Designing an antibody Fv against the Stormageddonvirus head-to-tail stopper

The target is the head-to-tail stopper from Stormageddonvirus, or possibly one domain of it: MYIRSCKGHRPPSLTEEIPMNDMMHRPEVSFPLRAIGKGEYEGTKVINGTKVVMNADKSMWAENTWSLHVWTVKADEDGYERYTLIHKSTEWSLKDCRMQAKMIATYEI

The starting Fv, with heavy and light chains each numbered sequentially: VH: EVQLVESGGGLVQPGGSLRLSCAASGYTKDGSIFHWVRQAPGKGLEWVGYNRYGSGRTNYNEKFKGRFTISSDKSKNTAYLQMNSLRAEDTAVYYCSRSAGFGELDYWGQGTLVTVSS VL: DIQMTQSPSSLSASVGDRVTITCRASQAINDFLAWYQQKPGKAPKLLIYSASKLATGVPSRFSGSGSGTDFTLTISSLQPEDFATYYCQEVRTTPYTFGQGTKVEIK

In silico complex, binder last:
């Protein structure tokens, strides 16, 4: 039993534990990843006023292993860009990197 | 095996300029990130910035704003650090380092000394 | 900028001792933290990445732990080759910042 149900409210569903205010299940946000080299992909896009950079990279060490890194980018008061890493994952394929990029762009920005 | 060789260090007067090079050899990959890290004599490590080969994206420690420029030449597998308006406090060993991920600096050169003195 | 504070700044220890070095971030950095070893006249060497993962070729007596703001490097049984200076580095938000270093000396 959740604390909220003690006040006559229904217990929150699993959906409420996602940071919900009206951003849940937003229209899909594409995040194209373009080749910048063999096995190396990058995209840059502004989402909800925030500059976002993502990189998908094939491992040099392990077969069928890719990494995905996602930053938000914010200019400081002198105009220098600060990159903040918000996601780092290992994926099975570039296709999985592209899917994860879309999910992050849609739900986590 | 990846090897990184810095060059271009030396003695320079205050207000002068110097360009450091970081030549990479062995197995290298587009999209590698090359960092510059410096260490003043007897002091700790200080991150200067990076360049990502594939995109050309650069990022800088704002402490060096307007004075240092990081670039690369993919055809030569070389990264550069252009330092202008040098000051005595820029005296340091400058390391080139590579990360395959983002931040884990797993390959380091041996460093090149820059001395800024009258 | 994120400030990284190491403790202690130096320590003396004997071969075989368990050595613990701490690193505190001024704001949360998840597990985006690396540890480096540096011997005099040499470039730093990566020991630990992602707070707890051993870099290739690093002896198992080294371990890292922590997340958020508080991190620990442990050497379970200090060896003669481990006398060096150790640095932590946050890799969450540029500029990436290093701790001030911890010098481990022979007692």
């Amino acid at each position: 039993m959740y604390i909220r149900s003690c006040k006559g409210h229904r217990p929150p569903s699993l959906t409420e534990e996602i940071p919900m205010n009206d951003m849940m299940h937003r229209p899909e946000v594409s995040f194209p990843l373009r080749a910048i080299g063999k096995g190396e992909y990058e995209g840059t896009k502004v989402i909800n006023g925030t500059k976002v950079v993502m990189n998908a990279d094939k491992s040099m060490w392990a077969e069928n292993t890719w990494s995905l890194h996602v930053w938000t980018v914010k200019a400081d008061e002198d105009g220098y860009e600060r990159y903040t890493l918000i996601h780092k994952s290992t994926e099975w394929s570039l296709k999985d990197c592209r899917m994860q990029a879309k999910m992050i762009a849609t739900y986590e920005i | 095996e990846v090897q990184l060789v810095e060059s271009g260090g030396g003695l320079v007067q205050p207000g002068g300029s110097l360009r450091l090079s970081c030549a990479a050899s062995g197995y290298t990959k587009d999209g590698s990130i090359f960092h510059w890290v410096r260490q003043a004599p007897g002091k700790g490590l200080e991150w200067v910035g990076y360049n990502r080969y594939g995109s050309g994206r650069t990022n800088y420690n704002e402490k060096f704003k307007g004075r240092f420029t990081i670039s690369s030449d993919k055809s030569k597998n070389t990264a550069y650090l252009q330092m202008n308006s040098l000051r005595a406090e820029d005296t340091a060993v400058y390391y080139c380092s590579r990360s395959a991920g983002f931040g884990e600096l797993d390959y380091w050169g041996q460093g090149t000394l820059v001395t800024v003195s009258s | 900028d994120i400030q990284m504070t190491q403790s202690p700044s130096s320590l003396s220890a004997s071969v075989g001792d368990r050595v613990t070095i701490t690193c505190r971030a001024s704001q949360a950095i998840n597990d985006f933290l690396a540890w480096y070893q540096q011997k005099p006249g040499k470039a730093p060497k990566l020991l630990i990445y992602s707070a707890s993962k051993l870099a290739t070729g690093v002896p198992s007596r080294f371990s890292g732990s922590g997340s958020g703001t508080d991190f620990t490097l442990t050497i379970s049984s200090l060896q003669p080759e481990d006398f060096a200076t150790y640095y932590c580095q946050e890799v969450r938000t540029t500029p990436y910042t290093f701790g001030q270093g911890t010098k481990v000396e022979i007692k």

Every structure here is predicted, and every verdict on binding is computed from those models rather than measured.

Variant 1. The change is light Thr94→Ile. The threonine's backbone hydrogen-bonds to target Arg82 and Tyr83, and its hydroxyl makes another bond to the Tyr83 backbone. Think of this as a large downgrade to predicted binding. No reliable pose emerges, and the starting Fv remains the working design. Isoleucine keeps the branched shape but is bulkier and has no hydroxyl, so it probably fits poorly against this polar strand edge.

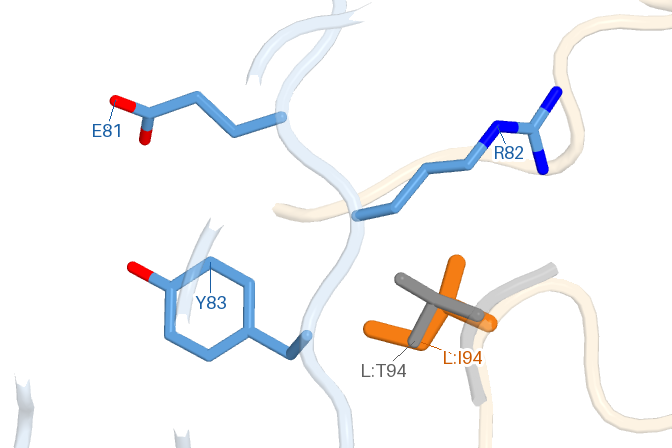
Light Thr94→Ile beside target Glu81, Arg82 and Tyr83, with the old side chain gray, the new one orange and target residues blue. Throughout, dashed lines are the polar contacts of just the one model drawn; the text goes by what most predictions agree on, which may be fewer bonds.

Variant 2. This combines heavy Asp30→Tyr, Ala100→Gln and Gly103→Thr with light Arg92→Gly. Asp30 sits near the like-charged target Glu40, Ala100 and Gly103 have no steady contacts, and Arg92 rests on target Thr84 while bonding to the Leu85 backbone. The variant is predicted to bind better and becomes the working design. Tyr30 lies against target Lys38 and Met60, while Gln100 bonds to the target Lys58 backbone and meets Met60 and Trp61. Thr103 finds no steady partner, and Gly92 keeps the backbone pairing with Leu85. Less repulsion and more loop coverage plausibly help, but no single change can take the credit.

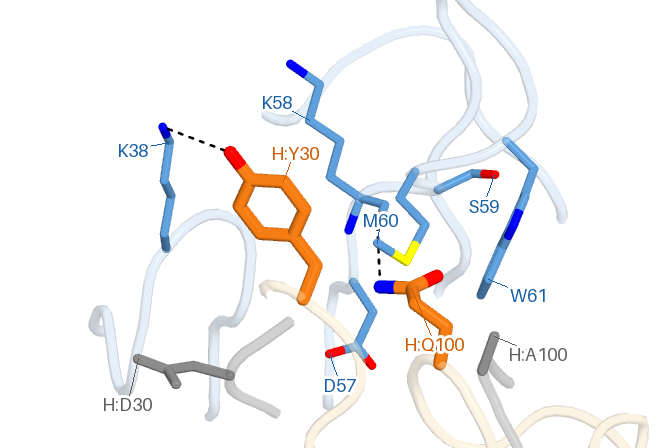
Heavy Asp30→Tyr and Ala100→Gln near target Lys38 and Asp57 through Trp61, with the old binder laid onto the new pose.

Variant 3. Light Val91→Glu replaces a residue that only grazes target Leu85. Incorporating it is expected to leave affinity about the same, so Val91 stays. The glutamate brushes target Leu85 and Lys88 without forming a salt bridge, which may be why the charge brings no benefit.

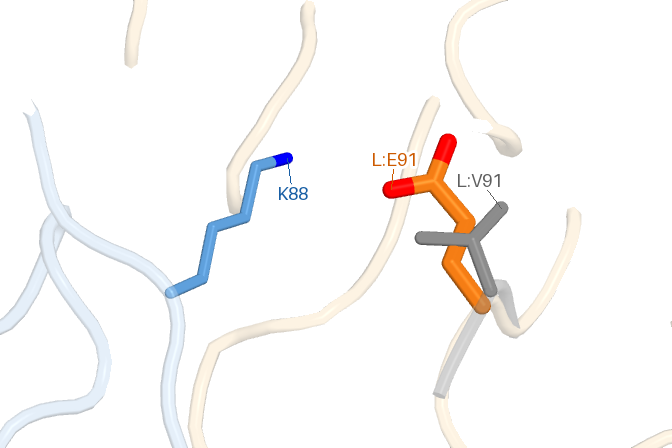
Light Val91→Glu near target Lys88.

Variant 4. Light Thr94→His returns to the threonine that bonds to the target Tyr83 backbone through both main chain and hydroxyl. With this change, modelled affinity falls, and Thr94 stays. Histidine keeps the backbone pairing and leans on target Trp71 and Tyr83, but the side-chain bond is gone, and heavy Arg57 loses its contacts with target Asn55 and Tyr83. Both replacements at 94 suggest that extra bulk cannot stand in for a well-placed hydroxyl.

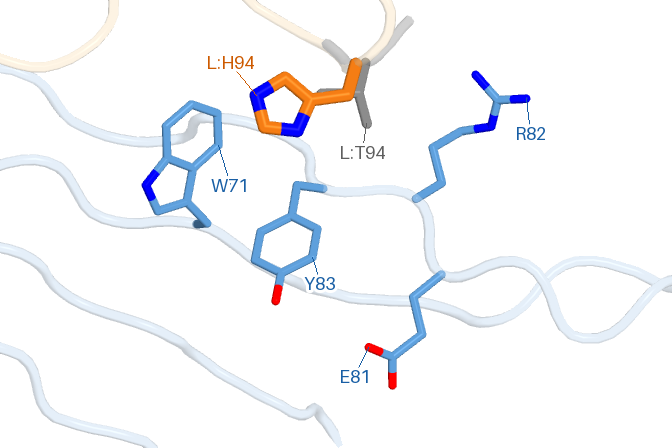
Light Thr94→His among target Trp71, Glu81, Arg82 and Tyr83.

Variant 5. Heavy Arg52→Ile comes with heavy Tyr107→Ser. Arg52 lies against target Ile36 and forms salt bridges with Glu40 and Asp57, whereas Tyr107 just skims target Trp61. Judged against the working design, the predicted hold on the target is far looser, and both changes are dropped. The model cannot place this variant with confidence. Losing two salt bridges is the likelier cause, though a contribution from Ser107 cannot be excluded.

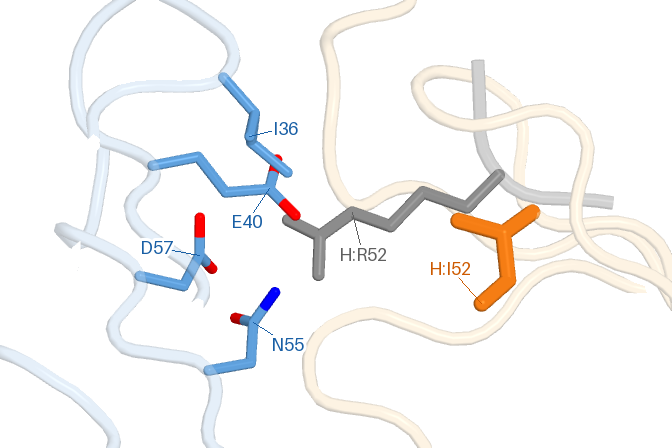
Heavy Arg52→Ile near target Ile36, Glu40, Asn55 and Asp57.

Variant 6. Heavy Arg57→Ser swaps out a side chain that pairs with target Glu42, hydrogen-bonds to Asn55 and rests on Trp71 and Tyr83. Honestly, in the predictions this looks like a big step backward, so Arg57 stays. No dependable pose is found. Arginine supplies charge, hydrogen-bond donors and a long packing surface all at once, and serine is presumably too short to span those partners.

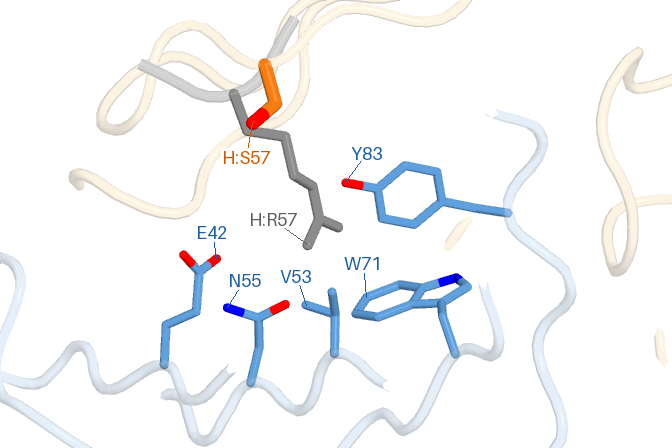
Heavy Arg57→Ser near target Glu42, Val53, Asn55, Trp71 and Tyr83.

Variant 7. Heavy Ser55→Thr adds a methyl group to a residue lying against target Ile36. Think of it as a downgrade to computed binding, which leaves Ser55 in place. Threonine still meets Ile36, while heavy Asn59 loses its packing on target Tyr83. The branch may nudge the CDR-H2 loop, but the contacts do not clearly explain the result.

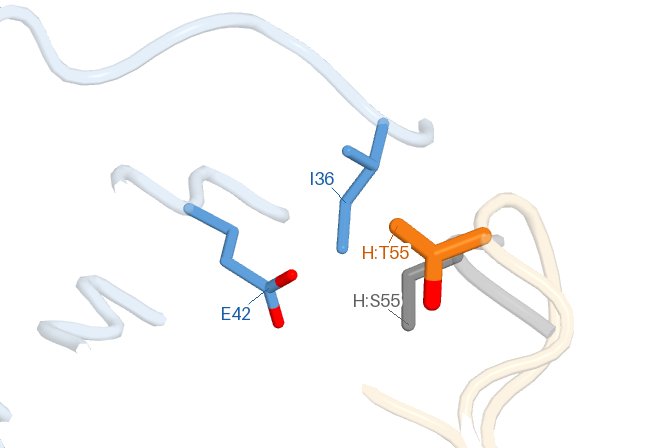
Heavy Ser55→Thr beside target Ile36 and Glu42.

Variant 8. The changes are heavy Thr28→Asp and Gln100→Ala, plus light Asn30→Lys and Gly92→Arg. Thr28 and Asn30 have no steady contacts, Gln100 engages target Lys58, Met60 and Trp61, and Gly92 pairs with the target Leu85 backbone. This variant is predicted to bind far worse and is set aside. It yields no trustworthy pose. Losing the glutamine's contacts may hurt, but the starting Fv docks with both Ala100 and Arg92, so the two new charges or the combination may also matter.

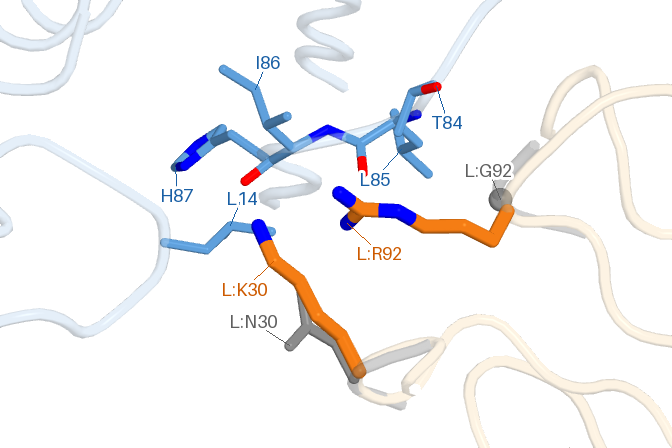
Light Gly92→Arg and Asn30→Lys near target Leu14 and Thr84 through His87, with the variant laid onto the earlier design's pose.

Variant 9. Heavy Gly54→Phe and Phe102→Ile join light Ser50→Trp and Gly92→Ile. Gly54 grazes target Ile36, and Phe102 sits against target Asn55, His69 and Trp71. Ser50 hydrogen-bonds to target Lys88, and Gly92 pairs with the Leu85 backbone. Incorporating all four is expected to reduce affinity sharply, and none is kept. The model settles on no convincing complex. Three small residues grow while an aromatic contact is removed, so crowding and lost packing are both plausible.

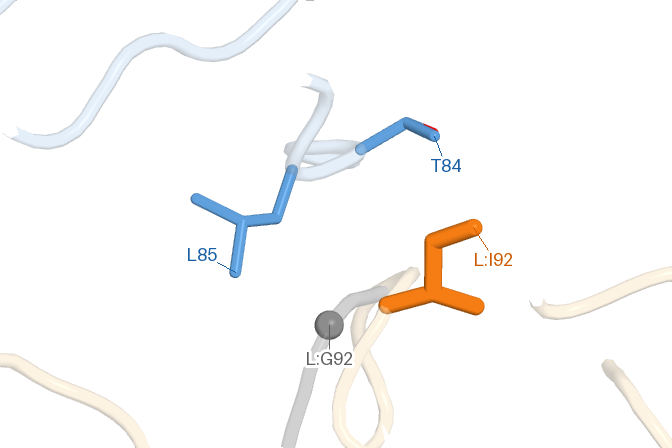
Light Gly92→Ile beside target Thr84 and Leu85.

Variant 10. Heavy Tyr27→Arg replaces a ring resting on target Met60. With this change, predicted affinity holds roughly steady, and the working design keeps Tyr27. The arginine makes only glancing contact with target Met60 and Trp61, suggesting that the ring contributes little here.

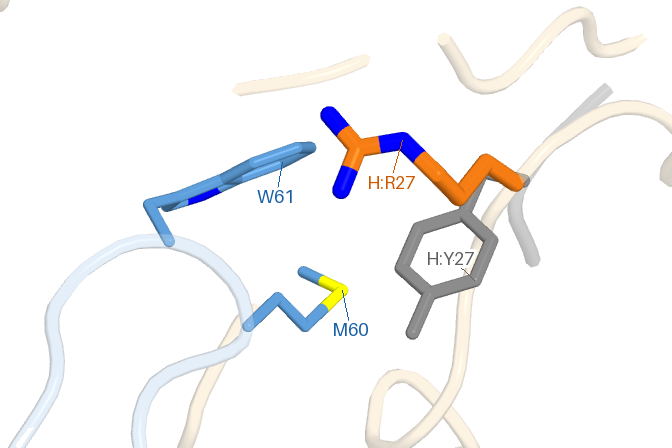
Heavy Tyr27→Arg near target Met60 and Trp61.

Variant 11. Light Phe32→Met is paired with light Thr93→Val. Phe32 covers target Leu85, and Thr93 touches target Arg82 and Thr84. Compared with the working design, the modelled grip is looser, so neither is adopted. Met32 still reaches Leu85, but Val93 retains only Arg82. The lost Thr84 contact or the trade of a rigid ring for a flexible chain could be responsible.

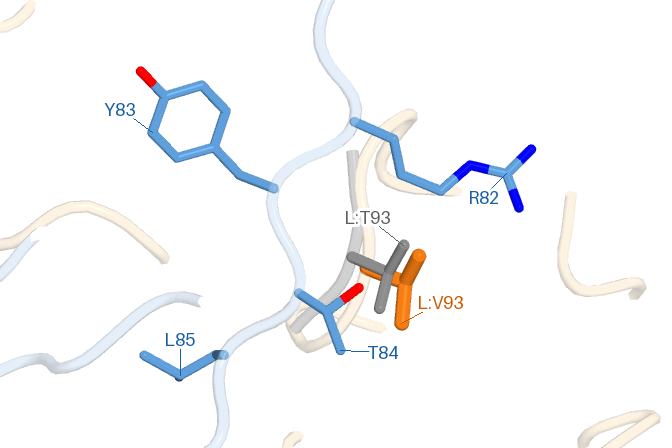
Light Thr93→Val beside target Arg82, Tyr83, Thr84 and Leu85.

Variant 12. Heavy Asp106→Ile alters a CDR-H3 residue with no steady target contact. Honestly, the prediction looks like an improvement, and this becomes the working design. Ile106 settles against target Trp61. A hydrophobic side chain probably suits that loop tryptophan better than a carboxylate, which is costly to strip of water.

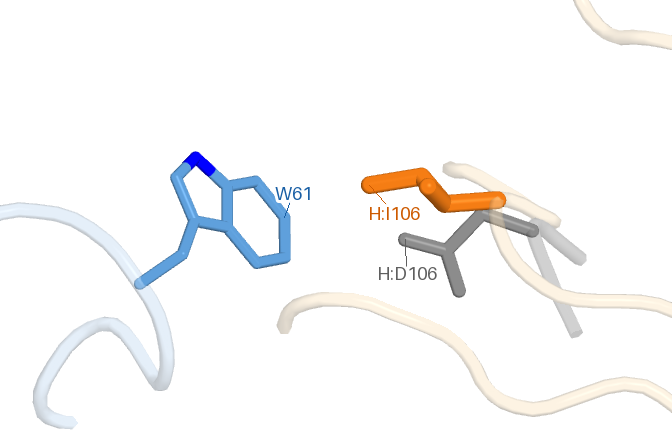
Heavy Asp106→Ile beside target Trp61.

Variant 13. Heavy Gly101→Ser adds a side chain where glycine skims target Asp57, Ser67 and His69. Think of it as an upgrade to predicted binding, and it is carried forward. Serine only brushes His69. Heavy Gln100 picks up packing on target Met60, while heavy Tyr30 and Ser32 lose contacts. That hardly explains the gain, though replacing glycine might steady the loop.

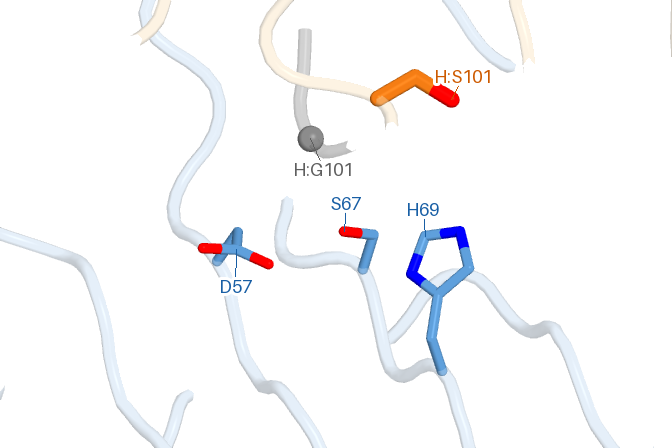
Heavy Gly101→Ser near target Asp57, Ser67 and His69.

Variant 14. Heavy Phe102→Lys replaces the ring seated on target Asn55 and Trp71. The variant is predicted to bind far worse, so Phe102 stays. Lysine still touches Trp71 but loses Asn55. Heavy Arg52 also gives up its salt bridge to target Glu40, and heavy Arg57 sits near the like-charged target Lys51. The pocket seems to favor a flat, neutral ring, and a new positive charge may unsettle those two arginines.

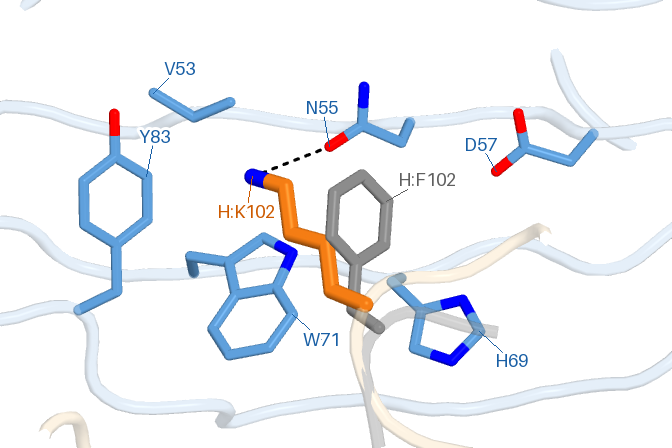
Heavy Phe102→Lys among target Val53, Asn55, Asp57, His69, Trp71 and Tyr83.

Variant 15. Heavy Gly54→Asn alters a position in faint contact with target Ile36. Incorporating it is not expected to shift affinity appreciably, and Gly54 is retained. Asparagine meets target Ile36 and Gly37 and hydrogen-bonds to Glu40. The new contacts bring no net gain, perhaps because a polar group can bond just as well to water.

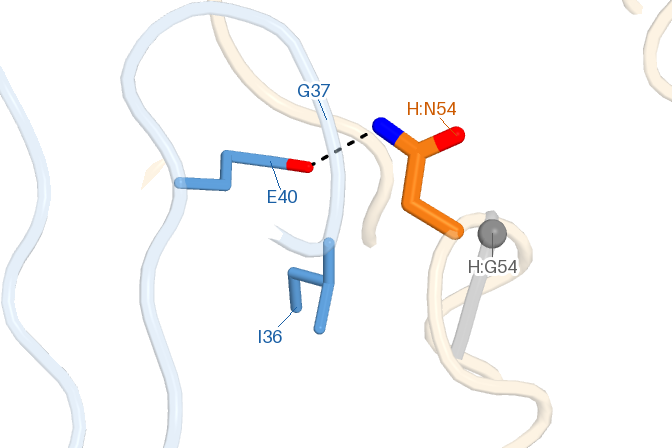
Heavy Gly54→Asn beside target Ile36, Gly37 and Glu40.

Variant 16. Heavy Tyr50→Phe and light Tyr96→Phe each remove a hydroxyl. Tyr50 has no steady target contact, and Tyr96 just reaches target Trp71. With these changes, computed affinity rises, and both enter the working design. Phe96 now packs against Trp71, while Phe50 still has no steady partner. Heavy Ser32 and Ser55 gain hydrogen bonds to target Glu40 and Glu42, although a few other contacts lapse. A less polar setting for Trp71 may be the benefit, but neither change is tested alone.

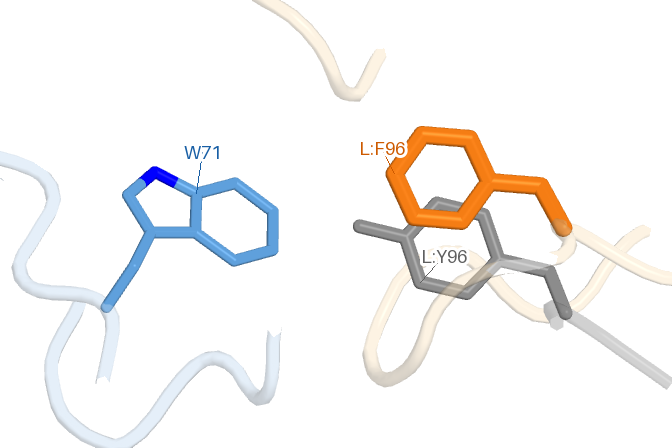
Light Tyr96→Phe beside target Trp71.

The best design overall is variant 16, which carries the changes from variants 2, 12 and 13 as well. It has a confidently modelled interface and is predicted to bind far better than the starting Fv.

Its sequence: VH: EVQLVESGGGLVQPGGSLRLSCAASGYTKYGSIFHWVRQAPGKGLEWVGFNRYGSGRTNYNEKFKGRFTISSDKSKNTAYLQMNSLRAEDTAVYYCSRSQSFTELIYWGQGTLVTVSS VL: DIQMTQSPSSLSASVGDRVTITCRASQAINDFLAWYQQKPGKAPKLLIYSASKLATGVPSRFSGSGSGTDFTLTISSLQPEDFATYYCQEVGTTPFTFGQGTKVEIK

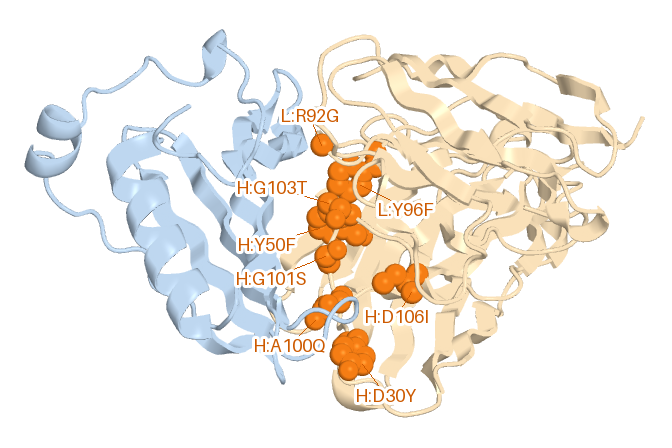
The final complex, with the target pale blue, the binder pale orange and side chains that differ from the start as orange spheres.

So what does this target want? The predictions favor long, positive side chains at heavy 52 and 57, where arginines meet target Glu40, Glu42 and Asp57, with a small serine at heavy 55. Around target Trp71 they favor neutral aromatic rings, chiefly heavy Phe102 and possibly light Phe96. Along the target strand from Arg82 to Leu85, they favor backbone pairing through light 92 and 94, a threonine hydroxyl at 94, and keeping light Phe32 and Thr93.

The target loop bearing Met60 and Trp61 appears to reward uncharged packing. Heavy Ile106 is the clearest case, with heavy Tyr30 and Gln100 supported only as part of a group. The models also prefer serine to glycine at heavy 101, for reasons that remain unclear.

The predictions argue against shortening the CDR-H2 arginines, putting lysine at heavy 102, branching heavy 55, or trading light Thr94 for something bulkier. They also caution against choosing changes just because they add contacts, since light His94 and heavy Asn54 both touch more of the target without improving modelled binding.